Target, a host attachment protein from Bacteroidota (possibly one domain of it): MKSKKHLGIWMDYSSADLIDPGHKKARTIESEFSPVVKEEALKKGEKHMHHKEQQLQEVYFKAIADQAAGYEQVLLFGPTDAKSEFHHYLKNEERFKQVKMALQSTDKMTENEKNAFVKKHFNL

Starting binder, a 63-residue minibinder: QRRRLRRVQRYLERQRDWFRAYYQRQAERRGETGPAGAARAAAQAERAFLRFRRLFLREFRRQ

Computed backbone of the complex, before any changes:
């Protein structure tokens, strides 16, 4: 069974890369709120589109949380406010009450830069 | 009236940024990270945004 100690999550509103330094390959979770979905929702009205966006953001955040569950320490980073909103979402989650969380604003990064940033943060 | 127009303009600019970010991210996932890939992503985003804006303005005028 693999240890769940350190997890980095690079995210914006459309996708999240989950980076466990103990794993070879990062996982990516995408929001279901795509251009097609956005356009189709807009045809039913702007208010409907924004409600749909919020619904799917909650689904997106939940998917990330389910994969982050059980980690001892989590770093949230990325270029947008998505990480702050996700952090707020996690504060309402019992599963994350004991998780050590850090937030860092960063510019856009390559895959290698993300991996290095996570290892540096956790002193690995 | 003028305040409403400026609010709509800022809203649409935020929507343009949303499309730009989305297609840029998709290009990165496909390994299309050079200048040509960035240009293609920008063109995709602009086309999608203009389609969105056309639909939005049609709906906005009905309200």
């Amino acid at each position: 069974m693999k240890s769940k100690k350190h997890l980095g999550i690079w995210m914006d509103y459309s996708s999240a890369d989950l980076i466990d330094p103990g794993h070879k390959k990062a996982r990516t979770i995408e929001s279901e709120f795509s251009p097609v979905v956005k356009e189709e929702a807009l045809k039913k009205g702007e208010k409907h589109m924004h409600h749909k966006e919020q619904q799917l953001q909650e689904v997106y955040f939940k998917a990330i949380a389910d994969q982050a569950a059980g980690y001892e320490q989590v770093l949230l980073f990325g270029p947008t406010d998505a990480k702050s909103e996700f952090h707020h979402y996690l504060k309402n989650e019992e599963r994350f009450k004991q998780v050590k969380m850090a937030l860092q604003s960063t510019d856009k990064m390559t895959e290698n830069e993300k991996n290095a940033f996570v290892k540096k943060h956790f002193n690995l | 009236q003028r305040r409403r127009l400026r609010r709509v303009q800022r809203y649409l600019e935020r929507q343009r940024d949303w499309f730009r970010a989305y297609y840029q991210r998709q290009a990165e996932r496909r390994g299309e990270t050079g200048p040509a890939g960035a240009a293609r992503a920008a063109a995709q985003a602009e086309r999608a945004f203009l389609r969105f804006r056309r639909l939005f303005l049609r709906e906005f005028r009905r309200q």

The target's site spans helices (Pro35, Lys38, Leu42, Glu46, Met49, His50), strands (Trp10, Ser15, Asp17, Glu30) and loops (Tyr13, Phe33, Ser34). The binder faces it with two helices. All structures and binding changes here are computed predictions, not observations.

Each trial mutates the best design so far and is compared with it. Mutated residues are the binder's, and the partners they touch are the target's.

## Trial 1

Q: Arginine 25 to glutamine (helix 1) comes with glutamate 59 to glutamine (helix 2). Arg25 contacts target Trp10, Ser15 and Asp17 near the like-charged Lys114; Glu59 grazes Lys43. Is the variant affinity-enhancing, affinity-reducing or neutral?

A: Affinity-enhancing, as predicted by the model, and both mutations carry forward. Gln25 gives up the salt bridge to target Asp17 but escapes Lys114, while Gln59 hydrogen-bonds to Leu42's backbone. Either could be responsible.

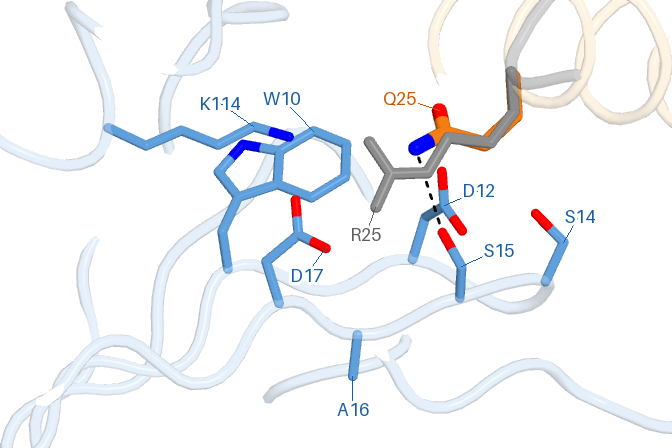
Arginine 25 to glutamine near target Trp10, Ser15, Asp17 and Lys114, with the old side chain gray, the new orange and target residues blue. Here and below, any dashes link polar atoms that lie close in one sampled model; the text goes by what most predictions agree on, which may be fewer bonds.

## Trial 2

Q: Trp18 (helix 1) lies against Phe33, Ser34, Pro35 and Lys38, and Phe56 (helix 2) against Glu46. Do tryptophan 18 to phenylalanine and phenylalanine 56 to tyrosine make binding less effective?

A: Yes, it is predicted to be less effective. Tyr56 adds hydrogen bonds to Glu46 and His50, but Phe18 trades Phe33 and Ser34 for Tyr13 and Ser14, perhaps a poor exchange.

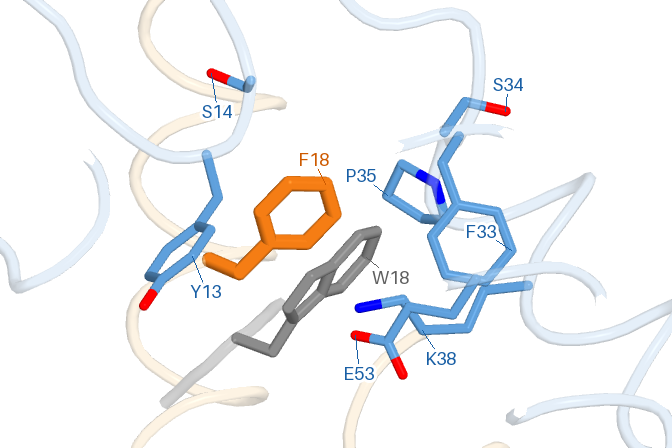
Tryptophan 18 to phenylalanine near target Tyr13, Phe33 and Pro35.

## Trial 3

Q: On helix 1, Tyr11 touches Glu46 and His50, and Gln25 touches Trp10 and Ser15. With tyrosine 11 to tryptophan and glutamine 25 to methionine, is the binder less sticky?

A: No, it is modelled as about equally sticky, and neither mutation is kept. Trp11 adds Met49 while Met25 loses the Ser15 hydrogen bond, so the effects may cancel.

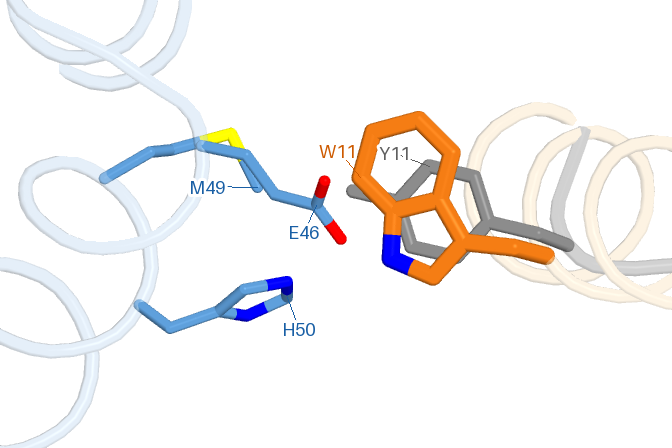
Tyrosine 11 to tryptophan beside target Glu46, Met49 and His50.

## Trial 4

Q: On helix 1, Tyr22 rests on Ser34 and Pro35 and Glu28 grazes Lys108; Gln59 bonds to Leu42. What do tyrosine 22 to glycine, glutamate 28 to lysine and glutamine 59 to glutamate do to binding?

A: They greatly weaken predicted binding, and the binder cannot be placed reliably. Glycine removes a packing ring and may loosen the helix.

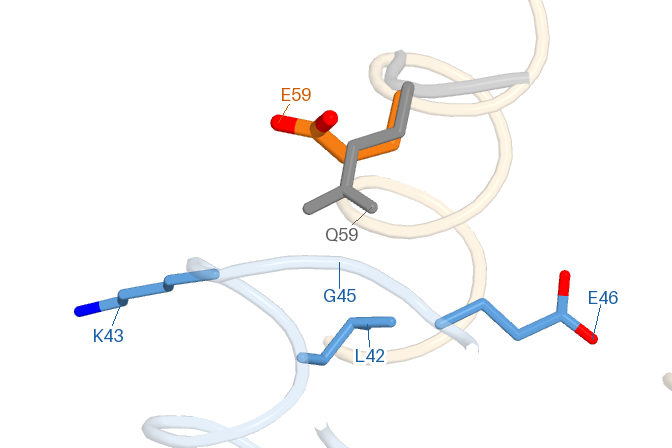
Glutamine 59 to glutamate near target Leu42 and Lys43, overlaid on the earlier design's pose.

## Trial 5

Q: Assume tyrosine 22 to leucine and arginine 29 to asparagine. Tyr22 covers Ser34 and Pro35; Arg29 (helix 1) bonds to Ser15 and pairs with Glu30. Is binding predicted to drop?

A: Yes, sharply, with no dependable placement. Losing the ring, the salt bridge or both could explain it.

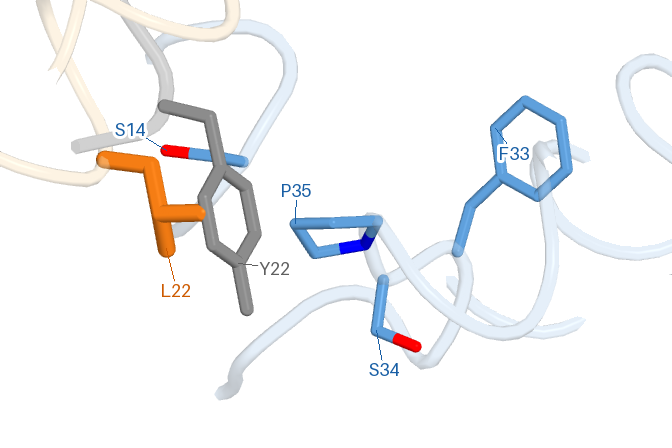
Tyrosine 22 to leucine beside target Ser34 and Pro35.

## Trial 6

Q: Tyr22 meets Ser34 and Pro35, and Gln25 meets Trp10 and Ser15. How would you classify tyrosine 22 to histidine with glutamine 25 to isoleucine?

A: Strongly affinity-reducing in the prediction. His22 retains only Pro35, and Ile25 loses the Trp10 packing and Ser15 hydrogen bond. Three poor variants now share the loss of Tyr22, suggesting that its large ring matters.

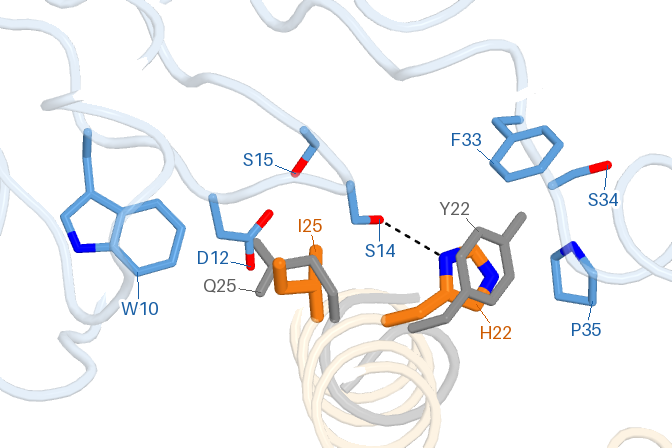
Tyrosine 22 to histidine and glutamine 25 to isoleucine near target Trp10, Ser15 and Pro35.

## Trial 7

Q: Tyr11 touches Glu46 and bonds to His50, Ala21 (helix 1) has no steady partner, and Phe52 (helix 2) touches Lys38, Leu42 and Met49. Do tyrosine 11 to phenylalanine, alanine 21 to glycine and phenylalanine 52 to leucine make binding less effective?

A: No, it is predicted to be more effective, and all three carry forward. The binder shifts: Phe11 lies on Met49, His50 and Glu53, Leu52 keeps Lys38 and Met49, and Gly21 skims the target. Binder Arg4, Arg7 and Arg14 gain contacts. The smaller side chains may together allow this reseating.

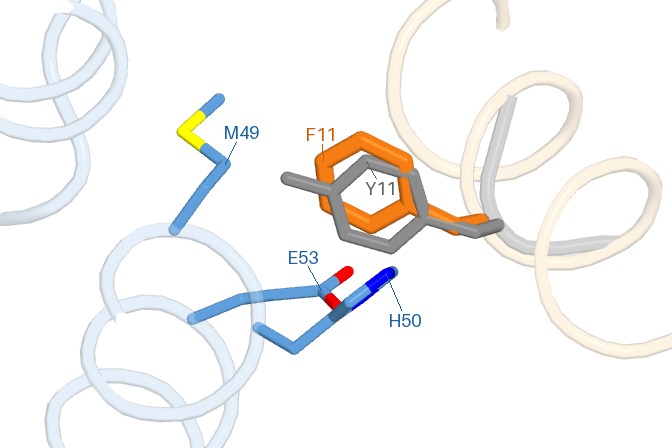
Tyrosine 11 to phenylalanine near target Met49, His50 and Glu53, with the old binder overlaid on the new pose.

## Trial 8

Q: Arg7 (helix 1) leans on His50, and Phe60 (helix 2) grazes Glu46. With arginine 7 to leucine and phenylalanine 60 to tyrosine, is the binder less sticky?

A: No, it is predicted to be about as sticky, and neither is kept. Leu7 lets go of His50 while Tyr60 settles against Glu46, plausibly an even trade.

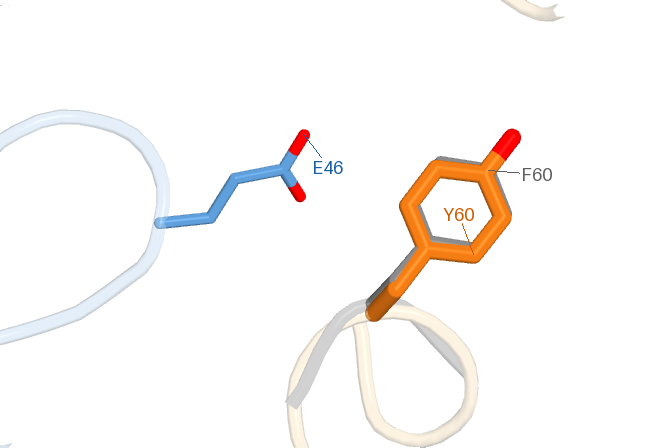
Phenylalanine 60 to tyrosine beside target Glu46.

## Trial 9

Q: On helix 1, binder Arg4 pairs with Glu46, binder Asp17 touches Tyr13 and Thr80, and Glu28 brushes Met109. What do arginine 4 to lysine, aspartate 17 to isoleucine and glutamate 28 to aspartate do?

A: They greatly weaken computed binding. Asp28 still brushes Met109, but Lys4 and Ile17 lack steady partners, which probably loosens helix 1's hold.

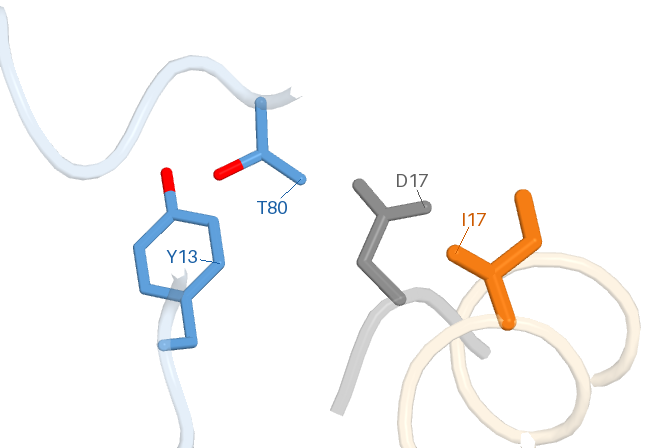
Aspartate 17 to isoleucine near target Tyr13 and Thr80.

## Trial 10

Q: Assume arginine 29 to glutamate and leucine 55 to phenylalanine. Arg29 pairs with Glu30, and Leu55 (helix 2) grazes Leu42. Is binding predicted to drop?

A: Yes, it is predicted to drop. Phe55 gains packing against Leu42 and Lys43, but repulsion between Glu29 and target Glu30 likely outweighs it.

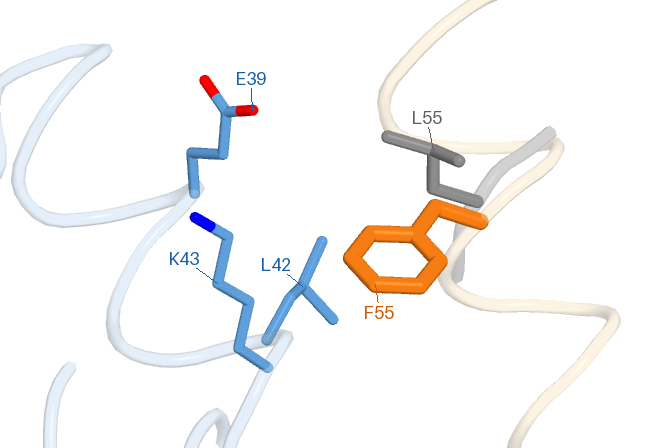
Leucine 55 to phenylalanine near target Glu39, Leu42 and Lys43.

## Trial 11

Q: On helix 1, Phe11 touches Met49, His50 and Glu53, Gln15 hydrogen-bonds to Lys38 and Glu53, and binder Asp17 touches Tyr13 and Thr80. How would you classify phenylalanine 11 to tyrosine, glutamine 15 to methionine and aspartate 17 to histidine?

A: Strongly affinity-reducing, as modelled. Tyr11 bonds to Glu53 but leaves Met49, Met15 merely rests on Lys38, and His17 disengages. Losing glutamine's amide, which both donates and accepts hydrogen bonds, may contribute.

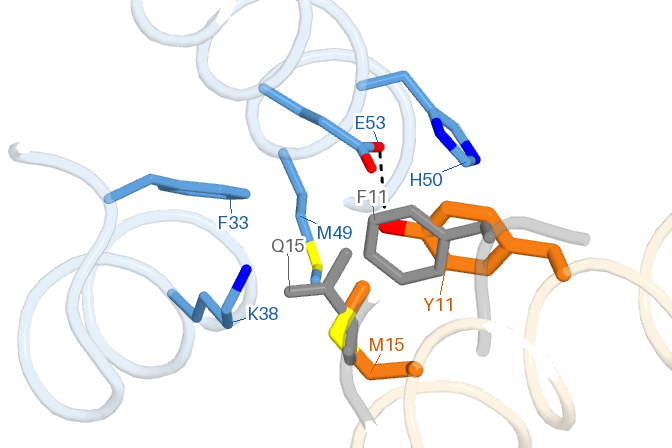
Phenylalanine 11 to tyrosine and glutamine 15 to methionine near target Lys38, Met49 and Glu53.

## Trial 12

Q: Phe11 and Gln15 have those same partners, and Gln59 rests on Leu42. Do phenylalanine 11 to tyrosine, glutamine 15 to serine and glutamine 59 to glutamate make binding less effective?

A: Yes, less effective in the prediction. Tyr11 bonds to Lys38's backbone, and Glu59 moves to Lys43. Ser15 keeps Lys38 but seems too short to reach Glu53 as well.

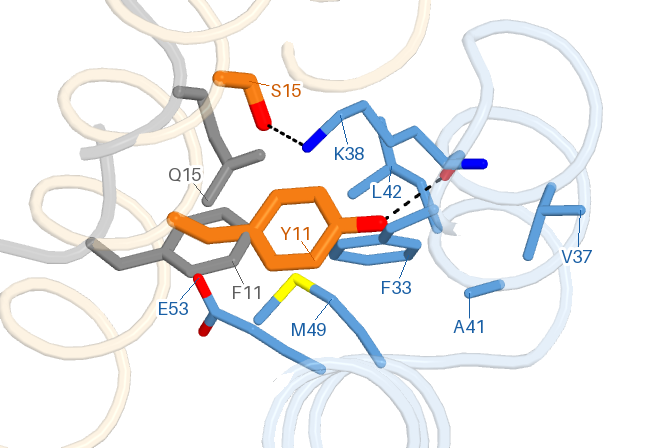
Phenylalanine 11 to tyrosine and glutamine 15 to serine near target Phe33, Lys38 and Glu53.

## Trial 13

Q: Gln15 bridges Lys38 and Glu53, Arg29 pairs with Glu30, and the terminal Gln63 grazes Glu46. With glutamine 15 to arginine, arginine 29 to isoleucine and glutamine 63 to isoleucine, is the binder less sticky?

A: Yes, it is predicted to be far less sticky, with no trustworthy bound arrangement. Arg15 might repel Lys38, and Ile29 cannot form a salt bridge.

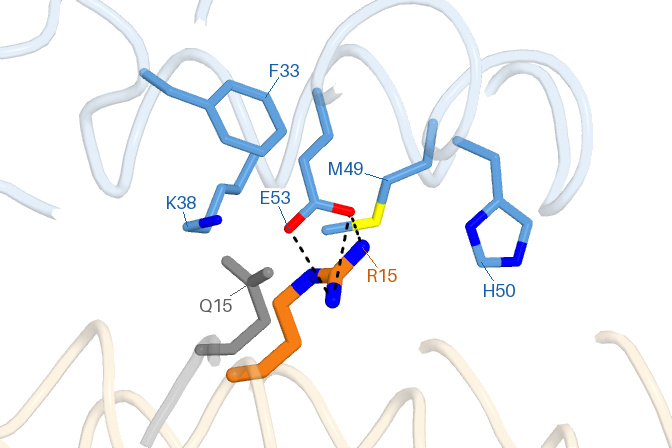
Glutamine 15 to arginine near target Lys38 and Glu53.

## Trial 14

Q: Trp18 nestles among Tyr13, Ser14, Ser31, Phe33, Ser34, Pro35 and Lys38. Its neighbor Phe19 touches the last two, and Gln25 grazes the strands. What do tryptophan 18 to glutamine, phenylalanine 19 to glutamine and glutamine 25 to histidine do?

A: They weaken predicted binding. Gln18 bonds to Lys38, and His25 to Ser15 and Glu30, while Gln19 keeps only Pro35. The new hydrogen bonds apparently cannot replace broad aromatic packing.

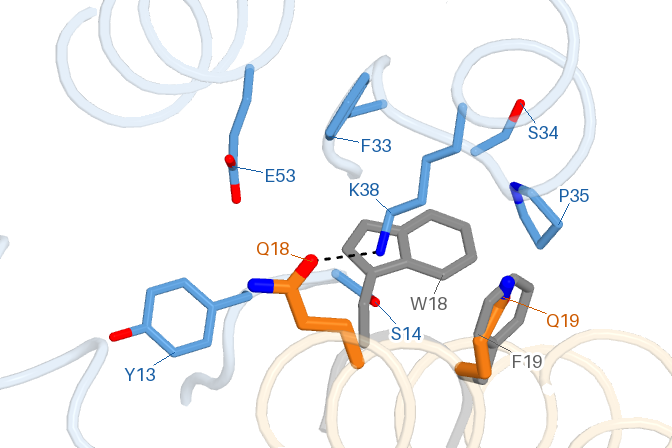
Tryptophan 18 and phenylalanine 19 to glutamine near target Tyr13, Pro35 and Lys38.

## Trial 15

Q: Assume phenylalanine 11 to methionine and phenylalanine 19 to methionine. The first ring covers Met49, His50 and Glu53, the second Pro35 and Lys38. Is binding predicted to drop?

A: Yes, a drop is predicted. The methionines keep every partner except Glu53, so contacts explain little. Rigid rings may fit better than flexible chains.

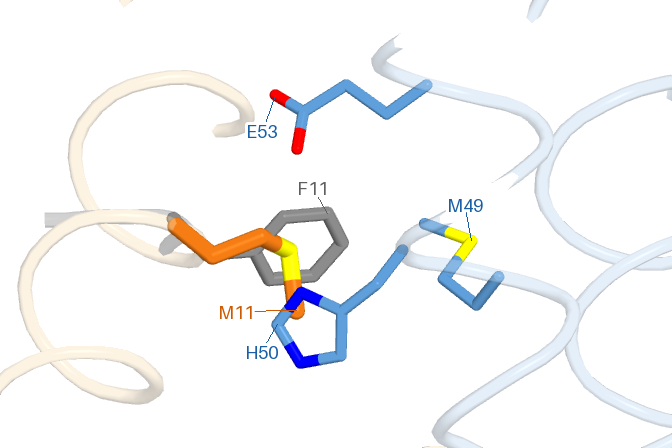
Phenylalanine 11 to methionine beside target Met49, His50 and Glu53.

## Trial 16

Q: Arg14 (helix 1) touches Tyr13 and pairs with Glu53, Trp18 spans the patch around Phe33, and Gly21 skims Asp12, Ser14 and Lys108. How would you classify arginine 14 to leucine, tryptophan 18 to lysine and glycine 21 to serine?

A: Strongly affinity-reducing, as computed, and no reliable pose emerges. A salt bridge and a large ring disappear, and Lys18 may repel target Lys38.

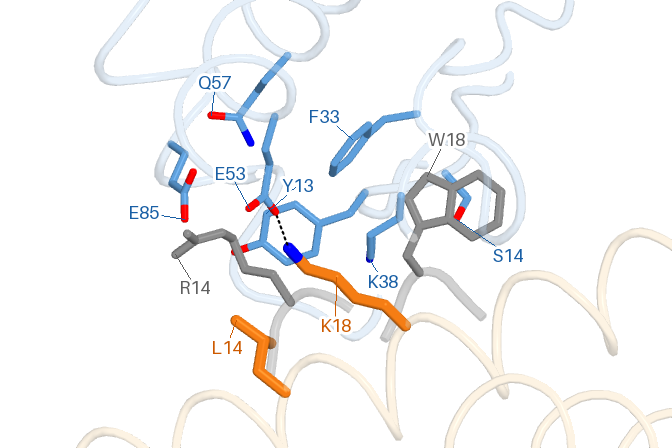
Tryptophan 18 to lysine and arginine 14 to leucine near target Tyr13, Lys38 and Glu53.

## Trial 17

Q: Trp18 covers that patch, bonding to Tyr13 and Ser31; Gln25 grazes Ser15, Thr28 and Glu30; Phe56 touches Leu42 and Glu46. Do tryptophan 18 to phenylalanine, glutamine 25 to arginine and phenylalanine 56 to tyrosine make binding less effective?

A: No, it is predicted to be more effective, and all three carry forward. Arg25 regains Ser15 and target Asp17 despite nearby Lys114, and Tyr56 hydrogen-bonds to His50. Unlike in trial 2, Phe18 keeps Phe33 and Ser34. The shifted pose or the accompanying arginine may explain why the same ring changes now fare differently.

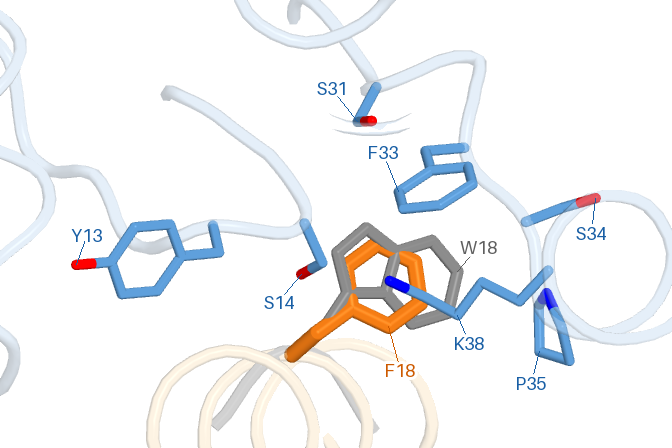
Tryptophan 18 to phenylalanine among target Tyr13, Phe33, Ser34 and Pro35.

## Trial 18

Q: Gln15 bridges Lys38 and Glu53, binder Asp17 touches Tyr13 and Thr80, and Arg29 pairs with Glu30. With glutamine 15 to isoleucine, aspartate 17 to valine and arginine 29 to tyrosine, is the binder less sticky?

A: Yes, far less sticky in the model. Val17 keeps both partners, Ile15 rests on Lys38, and Tyr29 hydrogen-bonds to Glu30. The missing glutamine bonds and salt bridge are the likely costs.

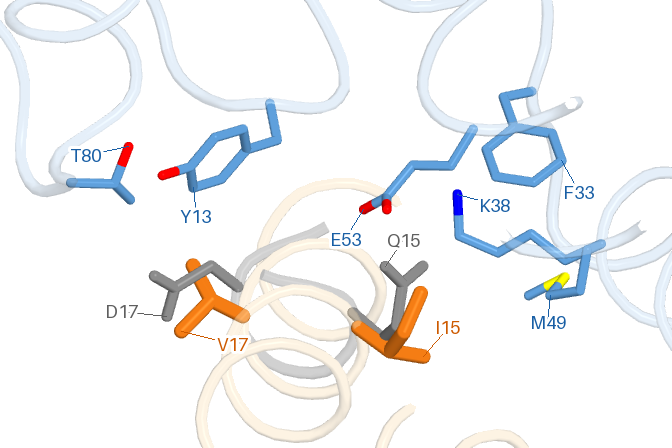
Glutamine 15 to isoleucine and aspartate 17 to valine near target Tyr13, Lys38, Glu53 and Thr80.

## What the target wants

The best design, from trial 17, is predicted to bind far better than the start: QRRRLRRVQRFLERQRDFFRGYYQRQAERRGETGPAGAARAAAQAERAFLRLRRLYLRQFRRQ

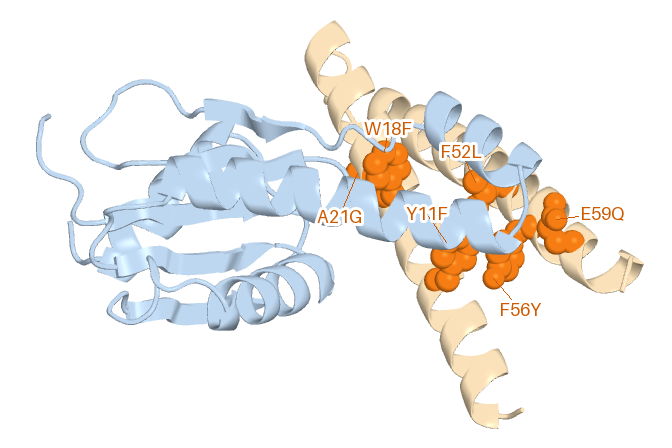
The final complex, with the target pale blue, the binder pale orange and side chains that differ from the start as orange spheres.

Its interface is confidently modelled, though mutations always come in groups, so individual roles are inferred. On binder helix 1, the predictions favor aromatic rings: Phe11 against Met49 and His50, and Phe18, Phe19 and Tyr22 around target Pro35. They also favor matched polar partners: Gln15 between Lys38 and Glu53, Arg14 with Glu53, Arg29 with Glu30, and binder Asp17 beside Tyr13. Position 25 depends on context, with arginine reaching target Asp17 in the final pose. On helix 2, Leu52 and Leu55 cover Leu42, Tyr56 bonds to His50, and the neutral Gln59 lies beside Glu46.

The predictions argue against replacing Tyr22, swapping the other helix 1 rings for flexible or polar chains, breaking Gln15's bridge, or removing the positive charge that faces target Glu30.